Minibinder design against a cytochrome c-type biogenesis protein H Ig-like domain

This site posed the problem of covering greasy side chains while accommodating the charged groups among them. Its strands presented aromatic and aliphatic residues beside arginine and lysine, and its proline-rich loops mixed nonpolar surface with exposed backbone. The target was a cytochrome c-type biogenesis protein H Ig-like domain-containing protein from Betaproteobacteria, and the binder was an 89-residue helical miniprotein. All structures and binding effects here were predicted by computation, and none should be taken as an experimental result.

Target sequence: MRGSDKAAANAAVTGTVALGALAGKAPAPRDTVFIFARAVQGPRMPLAVLKRQGRDLPVTFTLDDTLALSPANRLSAHSEVMLEARISPGGTAMPHAGDLFGQAGPVALGSSDVWIVIDRTAP

Starting binder: SEELVERFERILERALDVVEELTAEEAMRMLRFLKRLARRLMERLDEEGRRRIRRLLLDHMSGVAGYFKAMYGDSEFVERVKRLMEEVQ

Predicted starting complex, target first:
């Protein structure tokens, strides 16, 4: 029982994205919040992505292989990942300088209650 | 042989490092460039090497299409990439 539950849990990361202490800054309710898993080592393109809205914050997430962008580079192929959340005004996916973001990790696959705190701006 | 495949793999990794900054048209141009490069490399490889290059390229194209679908909902880009992948196979 424990082994099969552990194997399933090791395929996912769960947590919460929250706004940190950002002086005078808050996302618009309809701004897109992208939540990414990225490889600790290797290419920068995300392994998996979720979308949320600014109004949803603080918001829970689960990232797993059902959200993988490529079968060749699934979350489950990595023992650890980096997590990132970025707020995109107007809902565009293109990153821009000044976008609010936060990071967490490296975190092990199967981690729960991970917090990504949006507390920085993109250079 | 093995060196060429490894070099192609590194080129693909570098391409993935910038995909987030590309428009759909820029990404399509990148994929077409990589297809041309792959074809040239395959001319210098045996059948096993050609299979490896083709697999790397197809996986790369699938990942980039998945990225644009996930980030932008760009179904047209996905269909364009699928057609490009058919040319590789």
């Amino acid at each position: 029982m424990r082994g099969s539950d552990k194997a399933a849990a090791n395929a996912a990361v769960t947590g919460t994205v929250a706004l940190g202490a950002l002086a005078g800054k808050a996302p618009a309710p309809r701004d897109t919040v992208f939540i990414f898993a990225r490889a600790v080592q290797g290419p920068r393109m995300p392994l998996a992505v979720l979308k949320r809205q600014g109004r949803d914050l603080p918001v829970t997430f689960t990232l797993d292989d059902t959200l993988a962008l490529s079968p060749a580079n699934r979350l489950s192929a990595h023992s650890e990942v980096m997590l990132e959340a970025r707020i995109s005004p107007g809902g565009t996916a293109m990153p821009h300088a000044g976008d609010l973001f936060g990071q967490a990790g490296p975190v092990a696959l199967g981690s729960s209650d991970v917090w990504i705190v949006i507390d920085r701006t993109a250079p | 042989s093995e060196e060429l495949v490894e070099r192609f793999e590194r080129i693909l990794e570098r391409a993935l490092d910038v995909v987030e900054e590309l428009t759909a048209e820029e990404a399509m141009r990148m994929l077409r460039f990589l297809k041309r490069l792959a074809r040239r490399l395959m001319e210098r490889l045996d059948e096993e090497g050609r299979r490896r290059i083709r697999r790397l390229l197809l996986d790369h194209m699938s990942g980039v299409a998945g990225y644009f679908k996930a980030m932008y909902g760009d179904s047209e880009f996905v269909e364009r990439v699928k057609r490009l992948m058919e040319e590789v196979q």

At the start, binder helix 1 lay along the target loop from Pro43 to Pro46 and reached Arg38. Helix 3 met target Leu69 and Ala72 and the strand residues Phe34, Phe36 and Val49. Each design was compared with the parent sequence, meaning the best one up to that point.

Design 1. E21V+G66K underperformed badly in silico and gave no reliable pose. Binder Glu21 in helix 1 had only grazed target Met94, and Gly66 in helix 3 had only grazed target Leu69. Losing an acid or fitting a long cation into glycine's place could have been responsible, but the pair did not separate these possibilities.

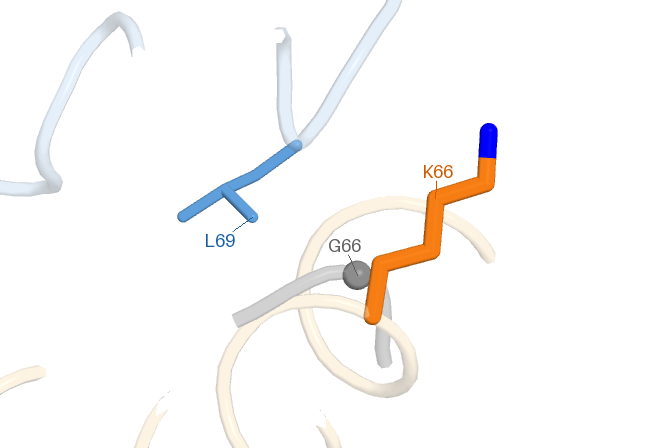
G66K near target Leu69, with the old side chain in gray, the new one in orange and target residues in blue. In every panel, a dashed line is a polar contact in that particular model; only those that persist from model to model count as bonds in the text.

Design 2. With E13D, predicted affinity rose. This helix 1 residue rested against target Pro43 both as glutamate and as the shorter aspartate, so the contacts did not explain the gain. The swap entered the parent sequence.

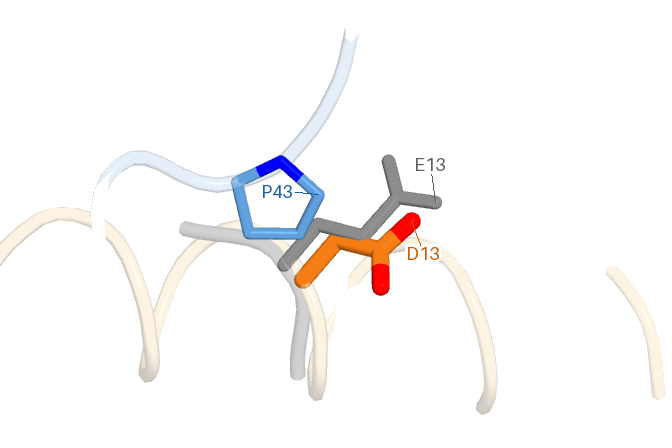
E13D beside target Pro43.

Design 3. V19M+E20V sent computed binding sharply down, leaving no dependable complex. In helix 1, Val19 had touched target Met45, while Glu20 had formed a salt bridge with target Arg38 and leaned on Pro46. Valine cannot pair with arginine, a plausible cause, although the longer methionine at 19 may also have contributed.

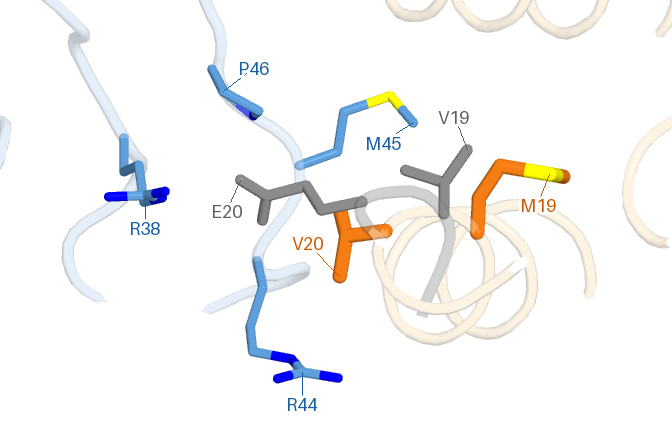
V19M+E20V with target Arg38, Arg44, Met45 and Pro46.

Design 4. The predicted effect of L16N was negative. Like leucine, the new asparagine in helix 1 sat against target Pro43 and Met45 and kept a main-chain hydrogen bond with Met45. Since the contacts persisted, the cost probably came from placing a polar amide against nonpolar surface.

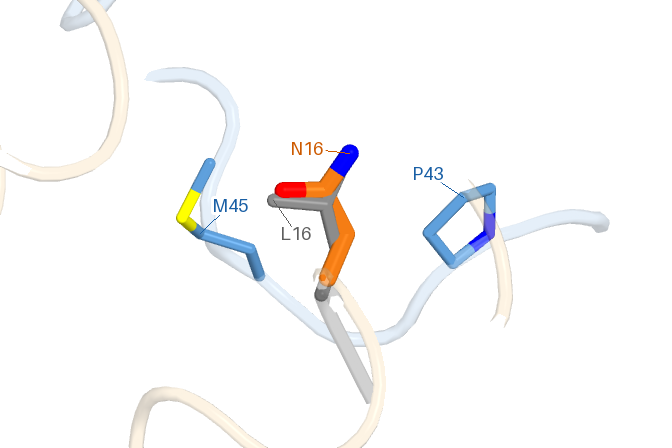
L16N against target Pro43 and Met45.

Design 5. Predicted affinity fell steeply with D59S, and the binder could not be placed with confidence. Asp59 in helix 3 had lain against target Ala72. That modest contact did not account for so large a loss, and it remained unclear whether the charge or the shape of aspartate mattered.

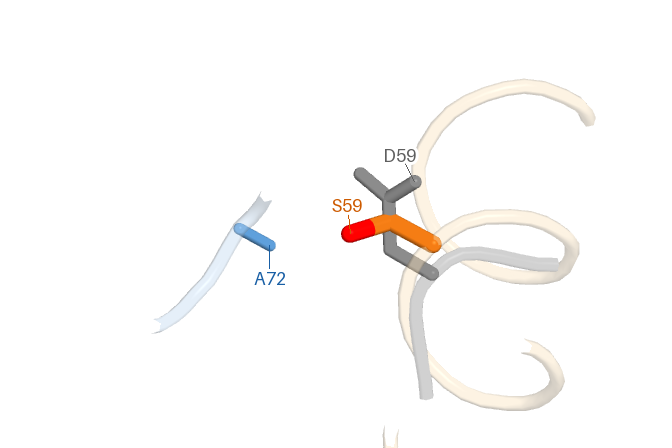
D59S next to target Ala72.

Design 6. M71Y had a strongly negative predicted effect, with no trustworthy pose. Met71 in helix 3 had nestled among target Phe34, Phe36, Val49 and Ala93. A flexible methionine can adapt to such a hydrophobic patch, whereas the rigid, hydroxyl-bearing ring of tyrosine probably could not fit.

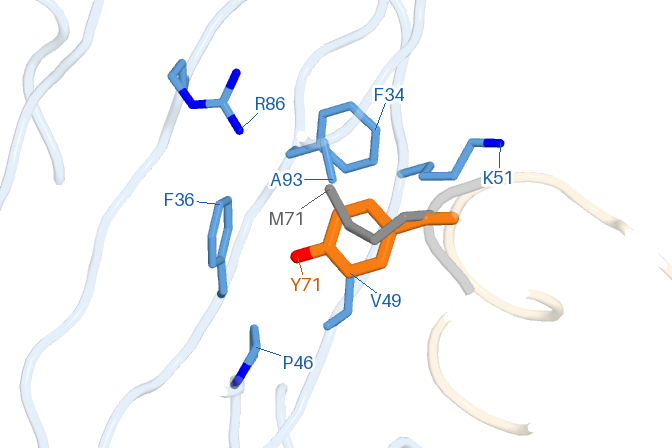
M71Y among target residues including Phe34, Phe36, Val49 and Ala93.

Design 7. A70L underperformed by a wide margin in silico. The backbone of Ala70 in helix 3 had hydrogen-bonded to target Lys51; leucine instead contacted target Phe34, Val49 and Ala93, with a main-chain bond to Ala93. The binder shifted, and although new contacts appeared elsewhere, its Asp13 and Leu16 left target Pro43 and Leu16 lost its bond to Met45. The added bulk seemed to pull helix 1 out of register.

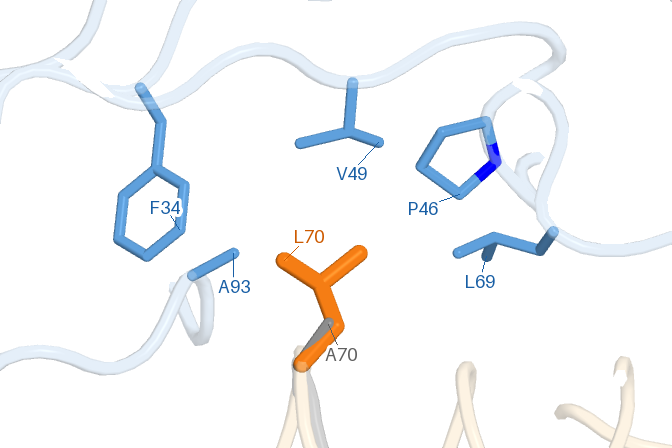
A70L near target Phe34, Val49 and Ala93, with the old binder laid onto the new pose.

Design 8. Computed binding went up with G66N+S75E+K82E. Where Gly66 had scarcely reached target Leu69, asparagine packed against it and hydrogen-bonded to its backbone, a natural role for a short amide beside a loop. Binder positions 75 and 82 in helix 4 made no lasting target contact before or after. Asn66 was the likeliest contributor, but the added negative charge could also have helped, and all three swaps were carried forward.

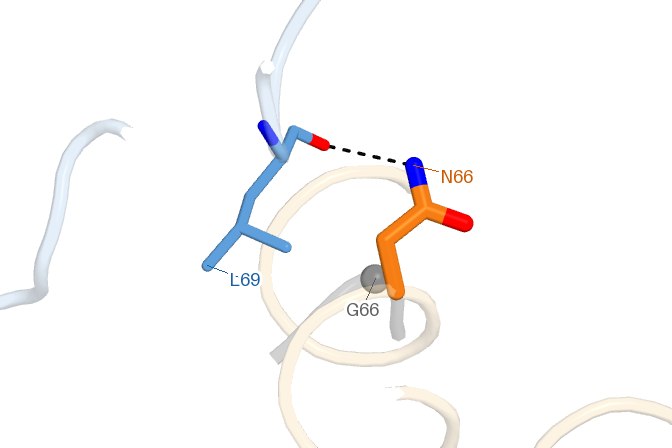
G66N alongside target Leu69.

Design 9. For V19D+E21N+L22M, predicted affinity dropped heavily and no credible pose emerged. Binder Val19 had covered target Met45, while Glu21 and the loop residue Leu22 had only brushed target Met94. A carboxylate facing methionine looked the poorest match, though the swaps were not tested separately.

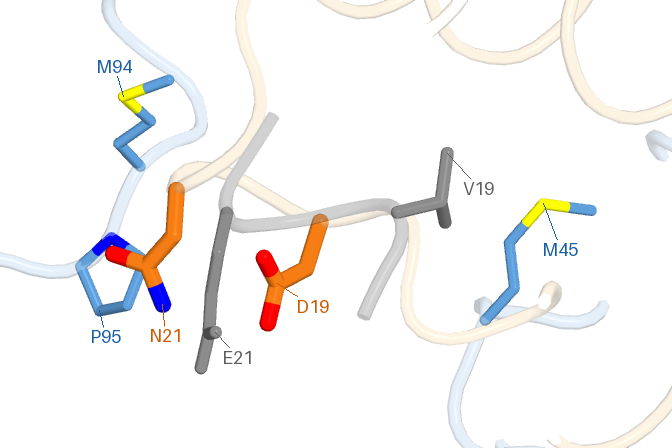
V19D+E21N near target Met45, Met94 and Pro95, with the variant laid onto the earlier design's pose.

Design 10. E20L alone drove computed binding far down. Leucine settled against target Arg44 and Met45, giving up glutamate's salt bridge with Arg38 and its contact with Pro46. Binder Leu16 also lost its main-chain bond to target Met45. Hydrophobic contact apparently could not replace the charge pair.

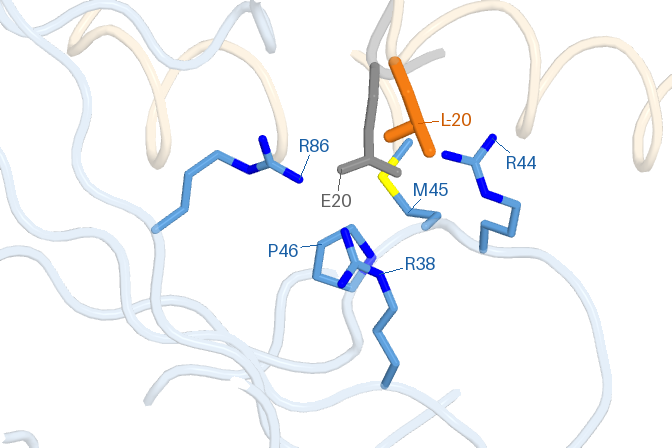
E20L with target Arg38, Arg44, Met45 and Pro46.

Design 11. The predicted effect of D17G+E20L+E21R was severely negative, and the placement of the binder was uncertain. Its Asp17 had rested on target Arg44 and hydrogen-bonded to that residue's backbone, Glu20 had paired with Arg38, and Glu21 had skimmed Met94. All three acids were removed from helix 1 beside an arginine-bearing surface. E20L had already been very costly alone, so the other swaps could not be judged.

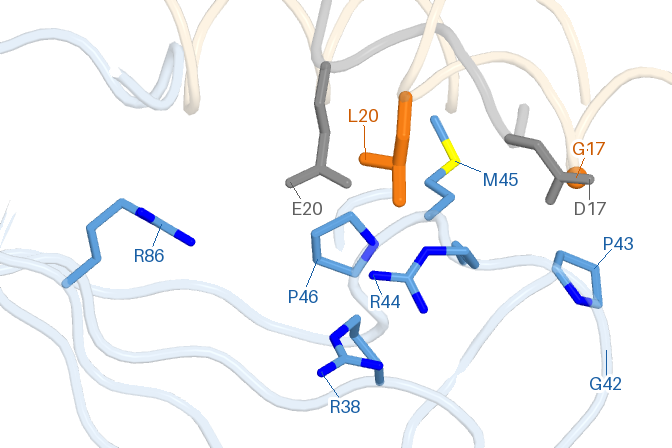
D17G+E20L by target Arg38 and the loop from Gly42 to Pro46.

Design 12. E20D markedly underperformed the parent sequence in silico. Aspartate kept the charge but formed its salt bridge with target Arg44 instead of Arg38 and no longer touched Pro46. Binder Asp17 stopped packing against target Arg44, though its backbone gained a hydrogen bond to it. Together with E20L, this suggested that position 20 needed glutamate's reach as well as its charge.

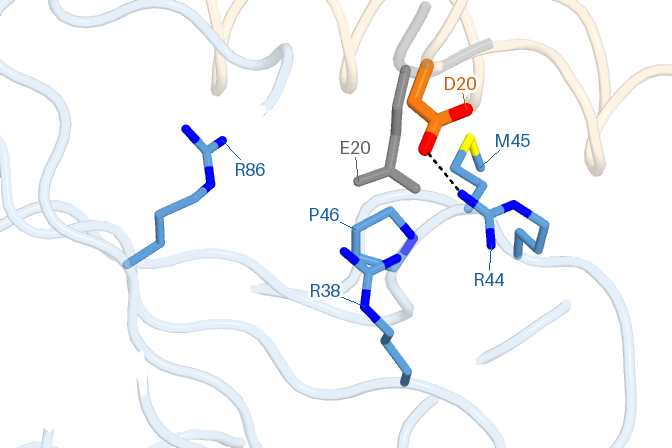
E20D with target Arg38, Arg44 and Pro46.

Design 13. L57I+S62I outperformed the parent sequence in silico. In helix 3, Ser62 had made only glancing contact with target Leu69, whereas isoleucine packed against target Pro71, which binder Asp59 now touched too. Position 57 had no persistent target contact in either form. Covering the proline ring with a nonpolar side chain was the probable benefit, though it was not isolated, and both swaps were kept.

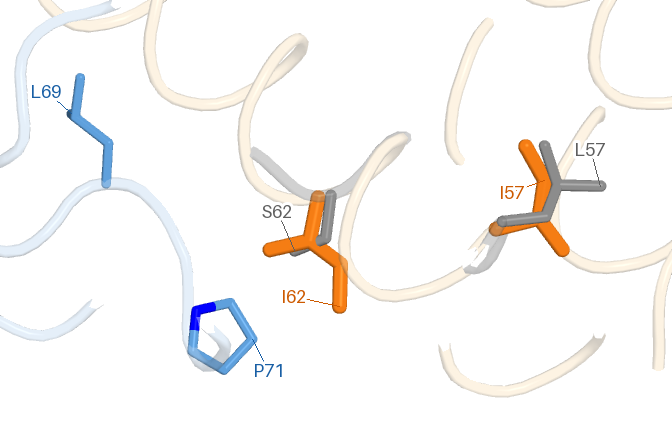
L57I+S62I with target Leu69 and Pro71.

Design 14. With D17E+E21D, predicted affinity fell a long way and no convincing pose remained. Binder Asp17 had bonded to the backbone of target Arg44, while Glu21 had no stable target contact in this parent sequence. Charge was conserved, so the longer side chain at 17 may have spoiled the bond geometry, or aspartate at 21 may have weakened the helix.

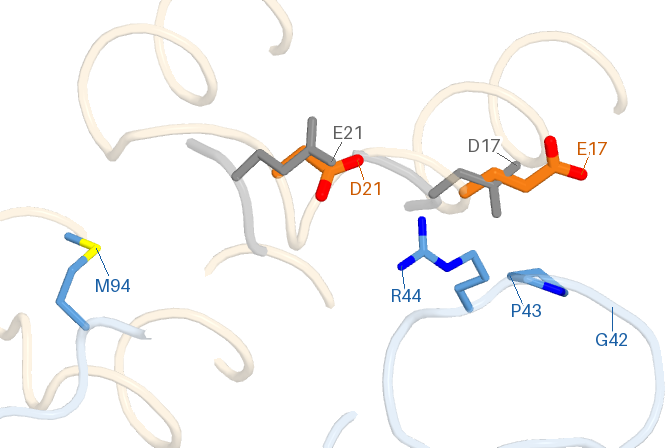
D17E+E21D near target Pro43, Arg44 and Met94.

Design 15. F33R+E43R left computed binding about level. Neither helix 2 position engaged the target before or after, which probably explained why the extra positive charge was tolerated. The swaps were not retained.

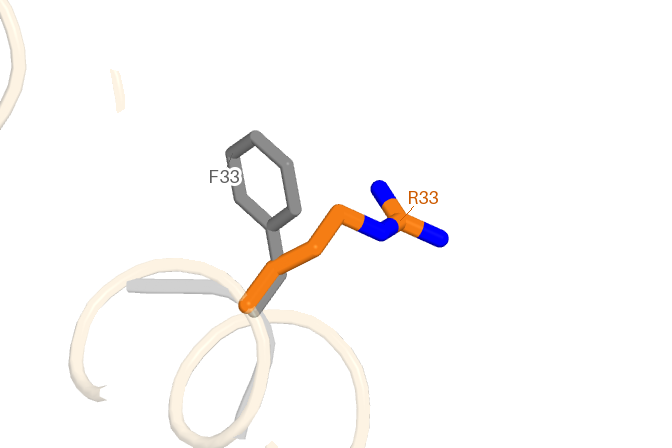
F33R on the binder, with no target residue close enough to be drawn.

Design 16. The predicted effect of E6R was essentially neutral. This position early in helix 1 made no sustained target contact with either charge, and the parent sequence kept glutamate.

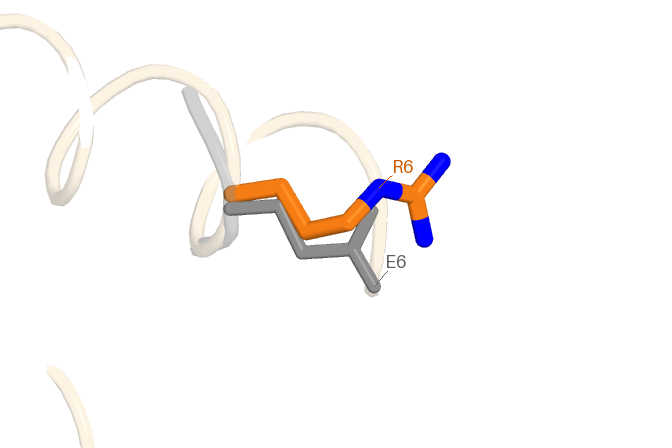
E6R, with no target residue near enough to show.

Design 17. A15G performed about as well as the parent sequence in silico and was not adopted. Neither residue at this helix 1 position held a target contact. Binder Asp17 ceased to pack against target Arg44, with no evident cost.

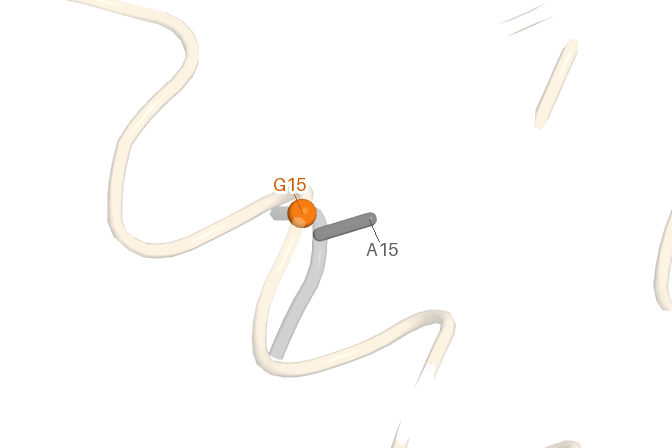
A15G, with no target residue within drawing range.

Design 18. Computed binding plunged with Y67G, and no reliable complex was obtained. Tyr67 in helix 3 had spanned target Met45, Pro46 and Leu69, linking two loops. Glycine removed that broad ring surface and may also have loosened the helix.

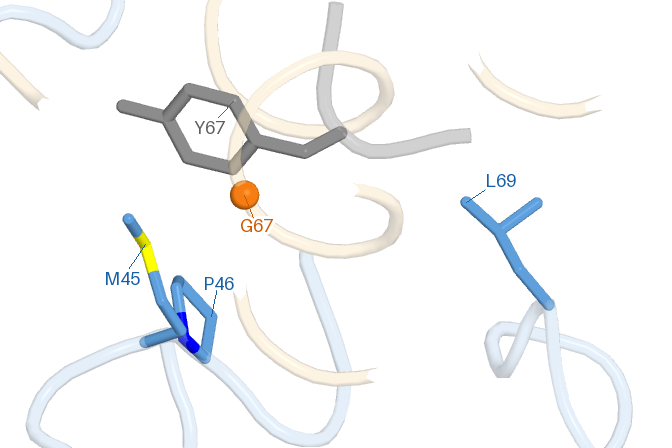
Y67G facing target Met45, Pro46 and Leu69.

Design 19. L16I+M71Y greatly underperformed in silico and lacked a dependable pose. Binder Leu16 had lain on target Pro43 and Met45, and Met71 on target Phe34, Phe36 and Val49. M71Y alone had caused a similar loss in an earlier parent sequence, so this said little about isoleucine at 16.

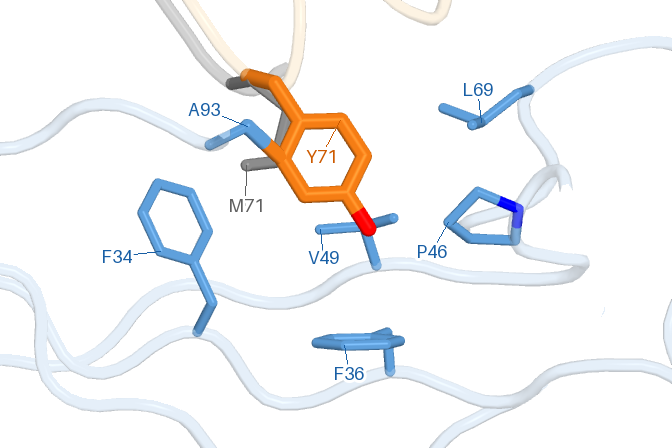
M71Y beside target residues including Phe34, Phe36 and Val49.

The best overall was design 13, which carried E13D+L57I+S62I+G66N+S75E+K82E. Its predicted binding was far better than that of the starting binder, and its interface was modelled with confidence.

Final binder: SEELVERFERILDRALDVVEELTAEEAMRMLRFLKRLARRLMERLDEEGRRRIRRLILDHMIGVANYFKAMYGDEEFVERVERLMEEVQ

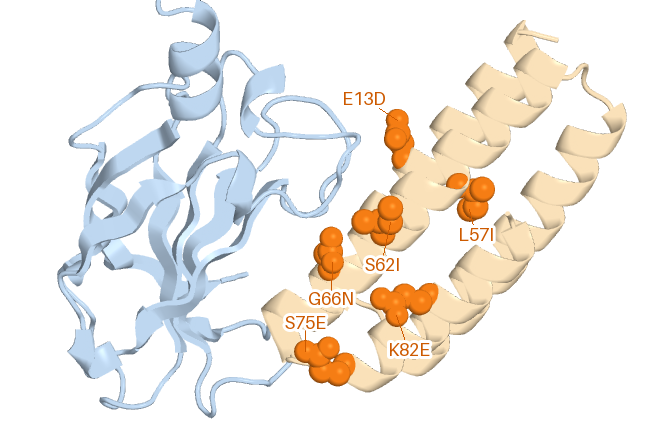
The whole final complex, with the target in pale blue, the binder in pale orange and side chains that differ from the start as orange spheres.

On binder helix 1, the predictions favored glutamate at 20, long enough to pair with target Arg38, and nonpolar leucine at 16 against target Pro43 and Met45. Aspartate was preferred to glutamate at 13. Asp17 at the backbone of target Arg44 and Val19 on target Met45 also looked worth keeping, although these positions, like Glu21, were only changed in combinations.

On helix 3, the predictions favored flexible methionine at 71 against the target's Phe34, Phe36 and Val49, tyrosine at 67 across its loops, small alanine at 70 and aspartate at 59. Binder Tyr72, against target Ala93 and Met94, was never varied. The combinations that raised predicted affinity placed a hydrogen-bonding amide at 66 beside target Leu69 and a hydrophobic side chain at 62 on target Pro71.

The changes to avoid, on these predictions, were shortening or neutralizing binder Glu20, making position 16 polar, replacing Asp59 with serine, stripping the ring from 67 and adding bulk at 70 or 71. The swaps at binder positions 6, 15, 33 and 43, which lacked steady target contact, made little difference.